Mutating a minibinder against a ketosteroid isomerase homolog

The starting design is a 72-residue minibinder that lays its second and third helices across the beta strands of its target, a ketosteroid isomerase homolog from Rhodobacterales. All structures and binding effects described here are computed predictions, not experimental measurements.

Target sequence: MTDLDQIKYLDSGMAEAINAKDGGAVRNFYTDDGAIMPPGAPMMEGLDAIQDYWQAAMDAGLSGVSIVGDSIDIDGDTALTVGTLSGEMGGQPLSGKYIVSSRRTKDGWRIHRDIWNFDA

Starting binder sequence: SLVERARRFISRIRELIKEFEKFSDSERARRLIEVLRVAIEILEEEASESIIRALESIYAILQRMLKRIENQ

Folding the sequences together gives this model.
């Protein structure tokens, strides 16, 4: 698998894990010092906090998630992705844009910072 | 205030976009400009301490990438 293939898999694998309602699988896409910045919430750092956030979102009705990297730039062991996300929260449509920074670790590429918003 | 910090940071991001625009023939530079434009959109929607901190980290990555492009 190329670096680009692995980084694209971070998007598709995340969406698959979210749609399977598996917060434990979701946390494995992040680095140990990873952080997420959900809209309207403080930064959440570390794998336990990340897992808890995503599981709560799934429990609240997040489903039908699609995550697609529109622009991916790789520079050594660091990558930047901007892309689009869509899904539903309790049957209501959601869409938005995200920025992800990723790092190459000994176990492959992982998300380091995950920042998104929702379209108005 | 957070709004003033976000406004100053957006100004810095726009300055960095101008630097990348010097290399606008580069497909890589165009991709990195798009990251910076999405960062502005996020800041305009929500000016929180955590968003600013996270985007400053990404900004630092982009500054390093600009140096690599400049040295090619």
């Amino acid at each position: 698998m190329t670096d680009l293939d692995q980084i694209k898999y971070l998007d598709s694998g995340m969406a698959e894990a979210i749609n399977a309602k598996d917060g434990g699988a979701v946390r494995n896409f992040y680095t140990d010092d990873g952080a997420i910045m959900p809209p309207g919430a403080p930064m959440m750092e570390g794998l336990d906090a990340i897992q808890d956030y995503w599981q709560a979102a799934m429990d609240a009705g997040l489903s039908g998630v699609s995550i697609v990297g529109d622009s991916i730039d790789i520079d050594g062991d660091t990558a930047l992705t901007v892309g689009t996300l869509s899904g539903e929260m309790g049957g209501q449509p959601l869409s938005g844009k995200y920025i992800v920074s990723s790092r190459r670790t000994k176990d492959g590429w992982r998300i380091h910072r995950d920042i998104w918003n929702f379209d108005a | 205030s957070l709004v003033e910090r976000a406004r100053r940071f957006i100004s810095r991001i726009r300055e960095l976009i101008k630097e990348f625009e010097k290399f606008s023939d580069s497909e890589r530079a165009r991709r990195l400009i798009e990251v910076l434009r999405v960062a502005i959109e996020i800041l305009e929607e929500e000016a929180s301490e955590s968003i600013i901190r996270a985007l400053e980290s990404i900004y630092a990555i982009l500054q390093r990438m600009l140096k690599r492009i400049e040295n090619q």

The binder's Val35, Val38, Ile42, Ala54, Leu55, Ile58, Ile61 and Leu62 cover a hydrophobic patch built around target Leu80, Val82, Ile99 and Ile115. At one edge, binder Arg28, Arg31 and Arg68 meet the target's acidic Asp73 and Asp75. At another, binder Glu41 pairs with target Lys97. Each design below mutates the baseline, meaning the best binder so far.

1. What happens on mutating valine 35 to glycine and arginine 68 to asparagine? Val35, in helix 2, rests on target Val82 and Ile99, while Arg68, in helix 3, forms a salt bridge with target Asp75. Result: The pair is expected to reduce affinity greatly, and the baseline stays. The binder can no longer be placed reliably. Lost hydrophobic contact, a less stable helix or the missing charge could each contribute.

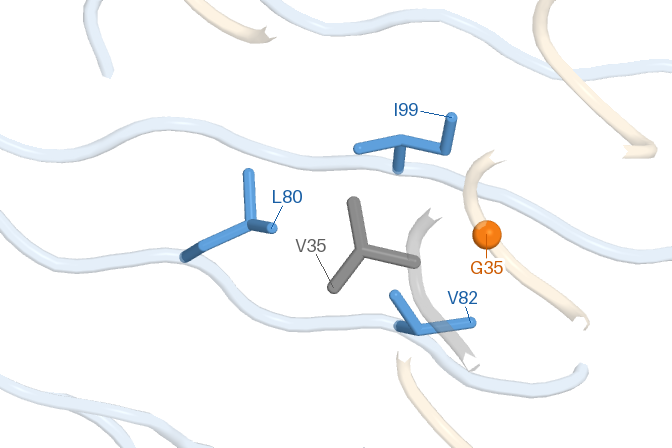
Valine 35 to glycine near target Leu80, Val82 and Ile99, with the old side chain gray, the new residue orange and target residues blue. Throughout, dashed lines are the polar contacts of just the one model drawn; the text goes by what most predictions agree on, which may be fewer bonds.

2. How does glutamate 41 to histidine fare? Glu41, in helix 2, makes the salt bridge to target Lys97. Result: The calculation disfavors it, and it is dropped. His41 has no lasting target contact, and binder Ile42 leaves target Asn117, although Arg28 gains a hydrogen bond to the backbone of target Ile74. Losing touch with Lys97 is a likely cost.

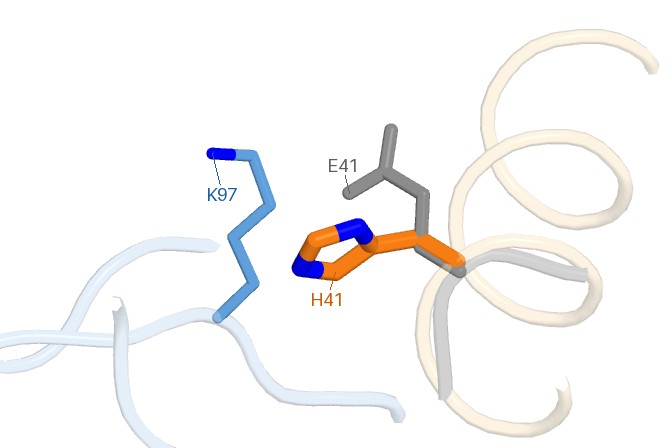
Glutamate 41 to histidine beside target Lys97.

3. What follows from mutating arginine 31 to tryptophan? This helix 2 arginine pairs with target Asp73 and hydrogen-bonds to the backbone of target Ile72. Result: A large loss of affinity is expected, so Arg31 stays. No dependable binding arrangement emerges. A bulky, neutral ring probably cannot replace a flexible, positive side chain at this acidic edge.

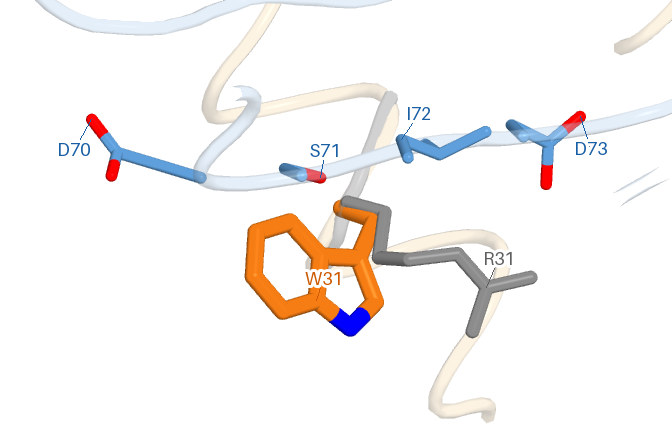
Arginine 31 to tryptophan, overlaid on the earlier design's pose, with target Asp70, Ser71, Ile72 and Asp73.

4. What if valine 35 to leucine is combined with isoleucine 61 to proline? Val35 touches target Val82 and Ile99, and Ile61, in helix 3, touches target Thr78 and Leu80. Result: This design is strongly disfavored by the calculation and is discarded. Its placement on the target is uncertain. Proline tends to break helices and leucine may crowd the valine's site, but the two effects cannot be separated.

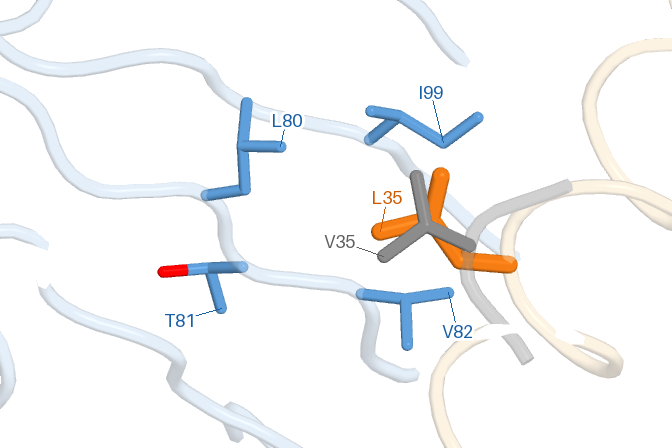
Valine 35 to leucine near target Leu80, Thr81, Val82 and Ile99.

5. What does valine 35 to methionine do alone? A longer, flexible side chain replaces the one lying on target Val82 and Ile99. Result: The mutation is expected to reduce affinity sharply, and valine remains. Met35 keeps target Val82 and reaches Ser71, Ile72 and Leu80, but leaves Ile99. The site seems to suit a compact side chain, even though a longer one touches more.

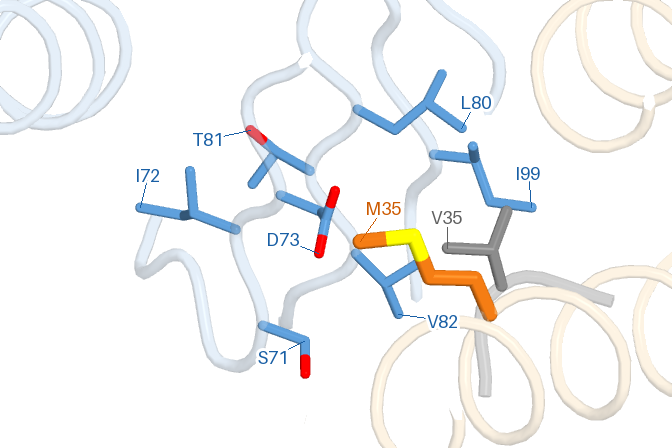
Valine 35 to methionine among target Ser71, Ile72, Leu80, Val82 and Ile99.

6. How do glutamate 41 to aspartate and arginine 53 to leucine act together? Glu41 pairs with target Lys97, whereas Arg53, in helix 3, has no regular target partner. Result: The calculation favors this design, which becomes the baseline. Asp41 keeps the salt bridge, and Leu53 stays out of contact. The shorter acid may hold the lysine with less loss of flexibility, or leucine may help the binder's fold; neither is tested alone.

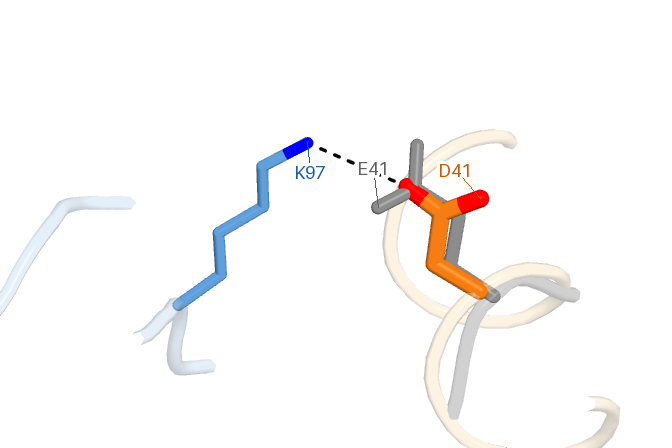
Glutamate 41 to aspartate beside target Lys97.

7. What is the effect of isoleucine 69 to leucine? Ile69 sits near the end of helix 3 without a stable target contact. Result: Predicted affinity is essentially unchanged, and the baseline keeps isoleucine. Leu69 also finds no partner, as seems reasonable for a conservative swap outside the interface.

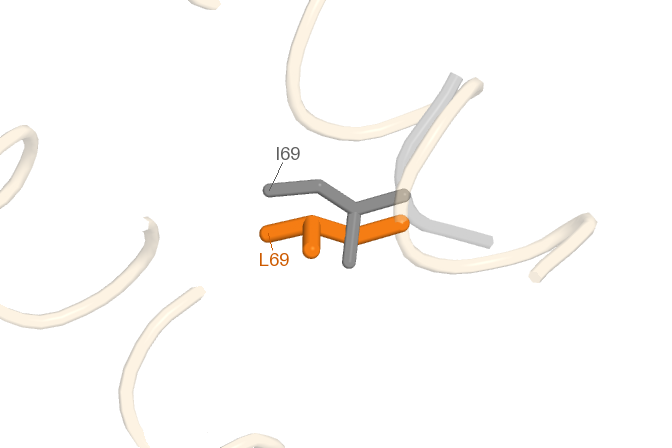
Isoleucine 69 to leucine, with no target residue close enough to draw.

8. How does arginine 31 to histidine compare? Arg31 links to target Asp73 and the backbone of Ile72. Result: It is heavily disfavored by the calculation and is not kept. His31 merely leans on target Ser71. Binder Arg28, Glu46 and Ala54 also lose their respective contacts with target Asp75, Pro39 and Ile115. Histidine probably lacks the reach and charge to hold Asp73.

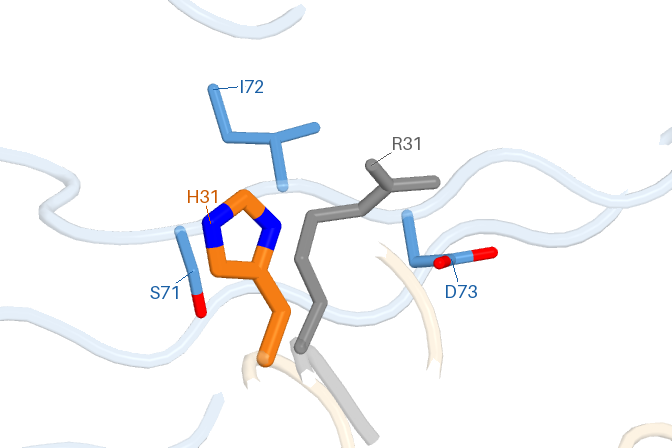
Arginine 31 to histidine near target Ser71, Ile72 and Asp73.

9. What comes of mutating isoleucine 42 to valine? Ile42, in helix 2, nestles against target Ile99, Ile115 and Asn117. Result: Affinity is expected to fall steeply, so isoleucine stays. Val42 loses Ile99 and only grazes the other two. Farther away, binder Arg28, Arg31 and Glu34 lose contacts with target Asp75, Ile72 and Val82, respectively. Removing one carbon may leave a gap that unsettles the whole helix.

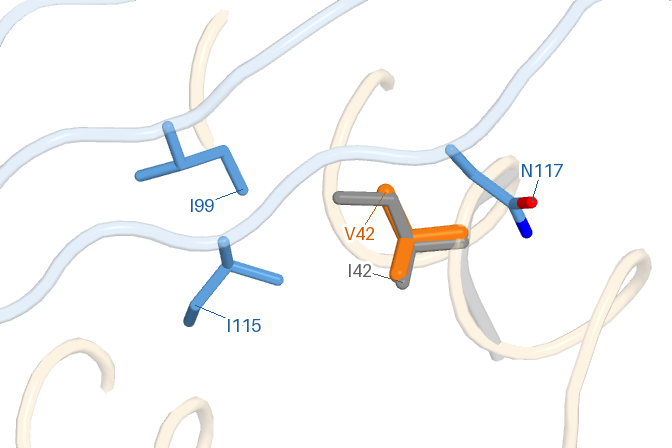
Isoleucine 42 to valine near target Ile99, Ile115 and Asn117.

10. What does a charge reversal, glutamate 34 to lysine, bring? Glu34, in helix 2, lies against target Val82. Result: It is expected to enhance affinity and joins the baseline. Lys34 only brushes Val82. Binder Arg31 settles against target Ser71 and Asp73 but gives up its bond to Ile72. Binder Arg28 trades packing on target Asp73 and a salt bridge to Asp75 for a hydrogen bond to the Ile74 backbone. A positive charge may better suit this acidic region, even without a direct pairing.

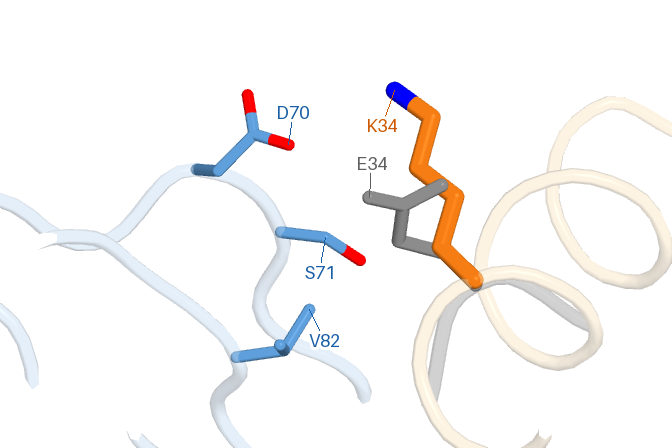
Glutamate 34 to lysine near target Asp70, Ser71 and Val82.

11. What happens with arginine 31 to asparagine plus glutamate 46 to tyrosine? Arg31 now touches target Ser71 and pairs with Asp73, while Glu46, in a binder loop, hydrogen-bonds to the backbone of target Gly40. Result: The calculation strongly disfavors the pair, leaving the baseline as it is. Asn31 touches only Ser71, and Tyr46 rests on Gly40 without the hydrogen bond. Binder Ala54 also leaves target Ile115, and binder Ile58 leaves target Ile99. The lost salt bridge fits the earlier results at position 31, though tyrosine may share the blame.

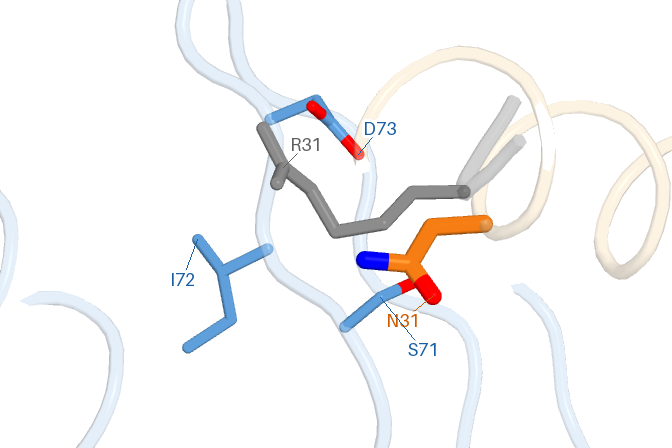
Arginine 31 to asparagine near target Ser71, Ile72 and Asp73.

12. How do leucine 32 to glycine and glutamate 46 to glutamine fare? Leu32, in helix 2, contacts target Asp73, and Glu46 bonds to target Gly40. Result: Together they are expected to reduce affinity, and neither is kept. Gln46 preserves the hydrogen bond and adds target Pro39, but Gly32 loses contact. Binder Arg31, Asp41 and Met65 lose links to target Ser71, Asn117 and Asp75, respectively. Glycine loosening the helix is plausible, although this design does not isolate it.

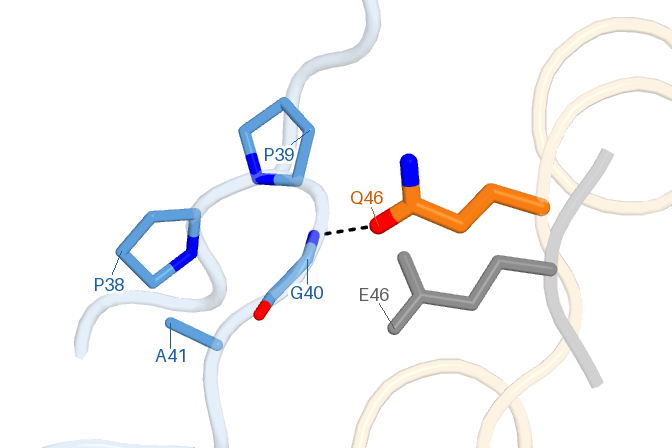
Glutamate 46 to glutamine beside target Pro38, Pro39, Gly40 and Ala41.

13. What about valine 38 to tyrosine with aspartate 41 to tyrosine? Val38, in helix 2, sits on target Val82, Lys97 and Ile99. Asp41 lies against target Lys97, pairs with its charge and hydrogen-bonds to Asn117. Result: Predicted affinity drops a long way, and the design is set aside. Tyr38 loses Val82, while Tyr41 only rests against Asn117. Two large rings may crowd the surface, and position 41 also gives up Lys97.

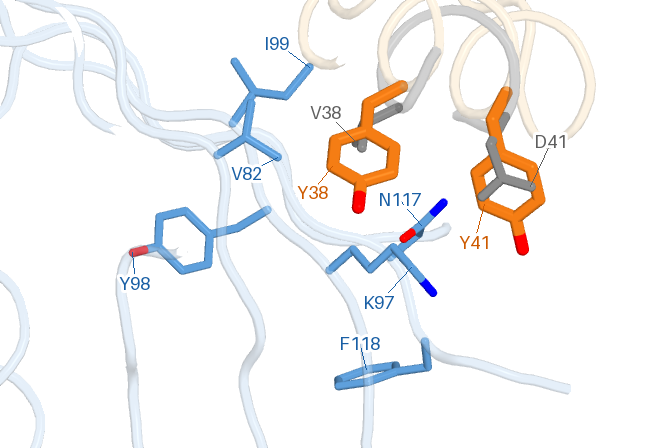
Valine 38 to tyrosine and aspartate 41 to tyrosine near target Val82, Lys97, Ile99 and Asn117.

14. What follows from serine 48 to glutamate? This loop residue makes no consistent target contact. Result: The mutation is disfavored by the calculation, so serine remains. Glu48 has no partner either. Binder Arg28 swaps its bond to target Ile74 for packing on Asp73, while binder Arg31 and Ile58 lose packing on target Asp73 and Ile99, respectively. Contacts at position 48 do not explain the outcome.

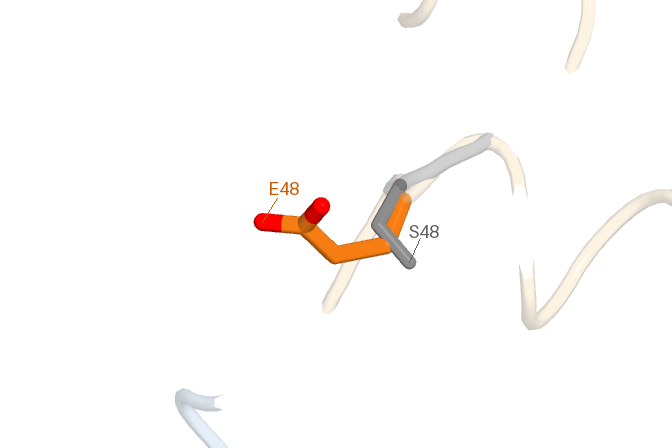
Serine 48 to glutamate, with no target residue close enough to draw.

15. What follows from serine 57 to glutamate? Ser57, in helix 3, just skims target Arg113. Result: Enhanced affinity is expected, and this design becomes the baseline. Glu57 forms a salt bridge with Arg113. Its length and negative charge probably turn a marginal contact into a useful one.

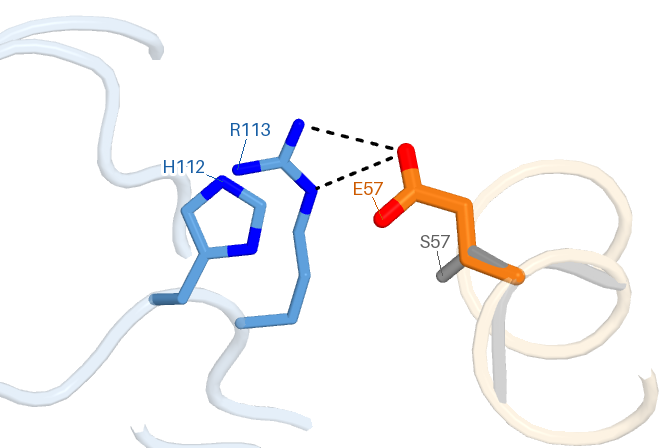
Serine 57 to glutamate near target His112 and Arg113.

16. How does glutamate 57 to histidine compare? Glu57 pairs with target Arg113. Result: The calculation disfavors histidine, and glutamate stays. His57 makes only glancing contact with target Ser101, His112 and Arg113, supporting the inference that the charge pair matters here.

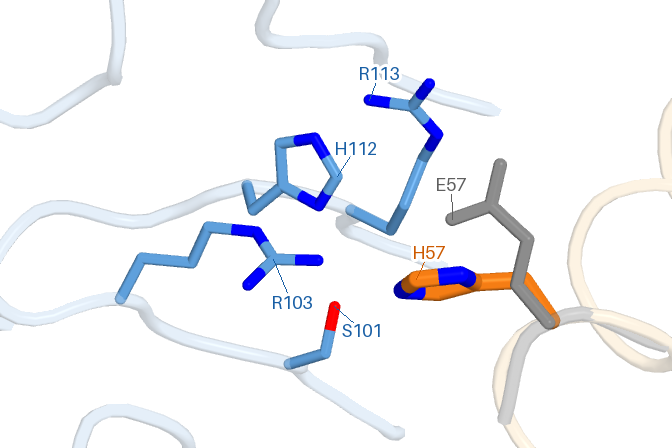
Glutamate 57 to histidine near target Ser101, Arg103, His112 and Arg113.

17. What does aspartate 41 to phenylalanine do? Asp41 has its salt bridge to target Lys97 and hydrogen bond to Asn117. Result: Expected affinity is about level, and the baseline retains aspartate. Phe41 lies against both residues. Binder Arg31, Glu45 and Arg64 gain contacts with target Ser71, Asn117 and Asp75, respectively, while binder Val35 leaves target Ile99. Ring packing and the gains elsewhere may offset the lost polar bonds.

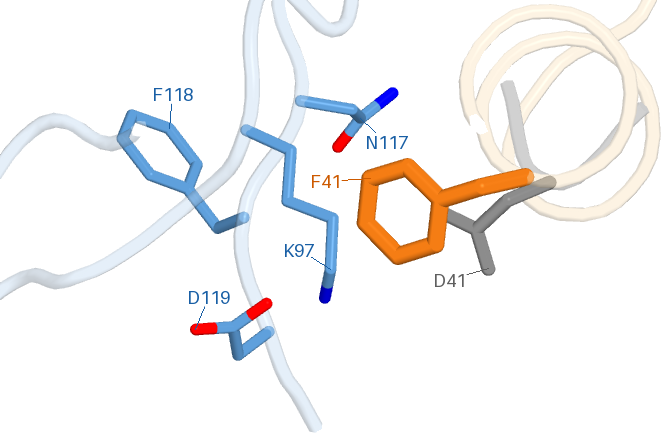
Aspartate 41 to phenylalanine near target Lys97, Asn117, Phe118 and Asp119.

18. What happens with arginine 28 to tyrosine and arginine 68 to histidine? Arg28, in helix 2, pairs with target Asp73 and bonds to the Ile74 backbone, and Arg68 pairs with target Asp75. Result: The calculation shows no clear preference, so the baseline stands. Tyr28 rests on Asp73 and His68 hydrogen-bonds to Asp75, while binder Met65 loses target Asp73. The new contacts may compensate for the salt bridges.

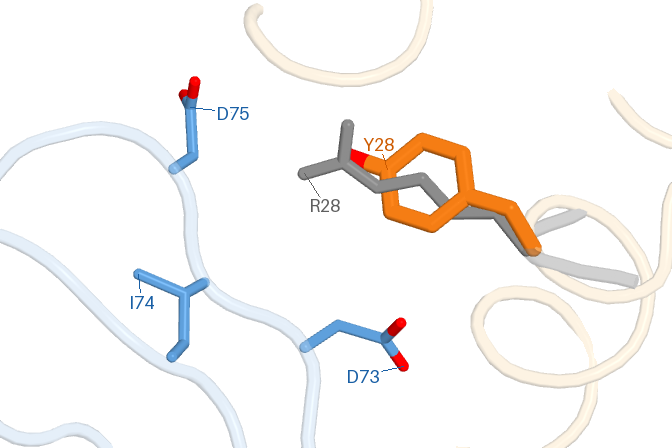
Arginine 28 to tyrosine near target Asp73, Ile74 and Asp75.

The best overall is design 15, which carries glutamate 34 to lysine, glutamate 41 to aspartate, arginine 53 to leucine and serine 57 to glutamate. The calculation strongly favors it over the start and predicts its interface with confidence.

Final binder sequence: SLVERARRFISRIRELIKEFEKFSDSERARRLIKVLRVAIDILEEEASESIILALEEIYAILQRMLKRIENQ

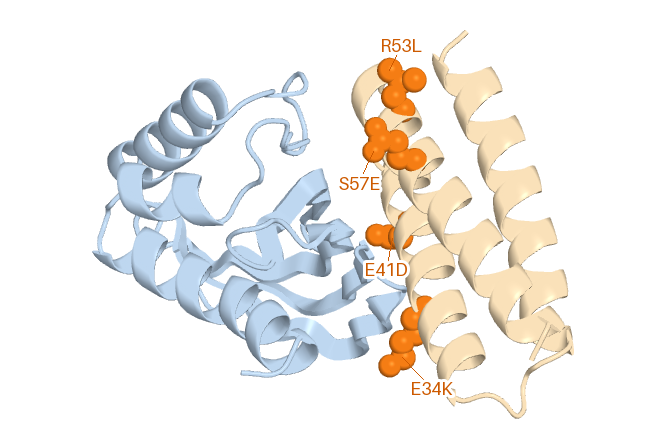
The final complex, with the target pale blue, the binder pale orange and side chains that differ from the start as orange spheres.

For this target, the predictions favor a closely fitted hydrophobic center. Binder Val35 and Val38 cover target Val82 and Ile99, and binder Ile42 reaches target Ile99 and Ile115. Size appears critical, since methionine at 35 and valine at 42 are each strongly disfavored. Binder Ile51, Ala54, Leu55, Ile58, Ile61, Leu62 and Met65 complete the modelled nonpolar face, though none is varied alone.

Around that center, the predictions favor arginine at binder position 31 for target Asp73, lysine over glutamate at 34, and glutamate at 57 for target Arg113. Binder position 41 appears to need contact with target Lys97, through either an acid or a phenylalanine ring. Binder Arg28 and Arg68 are more negotiable, tolerating tyrosine and histidine together.

The predictions argue against replacing binder Arg31, placing histidine at 41 or 57, or putting glutamate at 48. Glycine or proline in the contact helices and paired tyrosines at 38 and 41 also look best avoided, although that evidence comes only from combined mutations.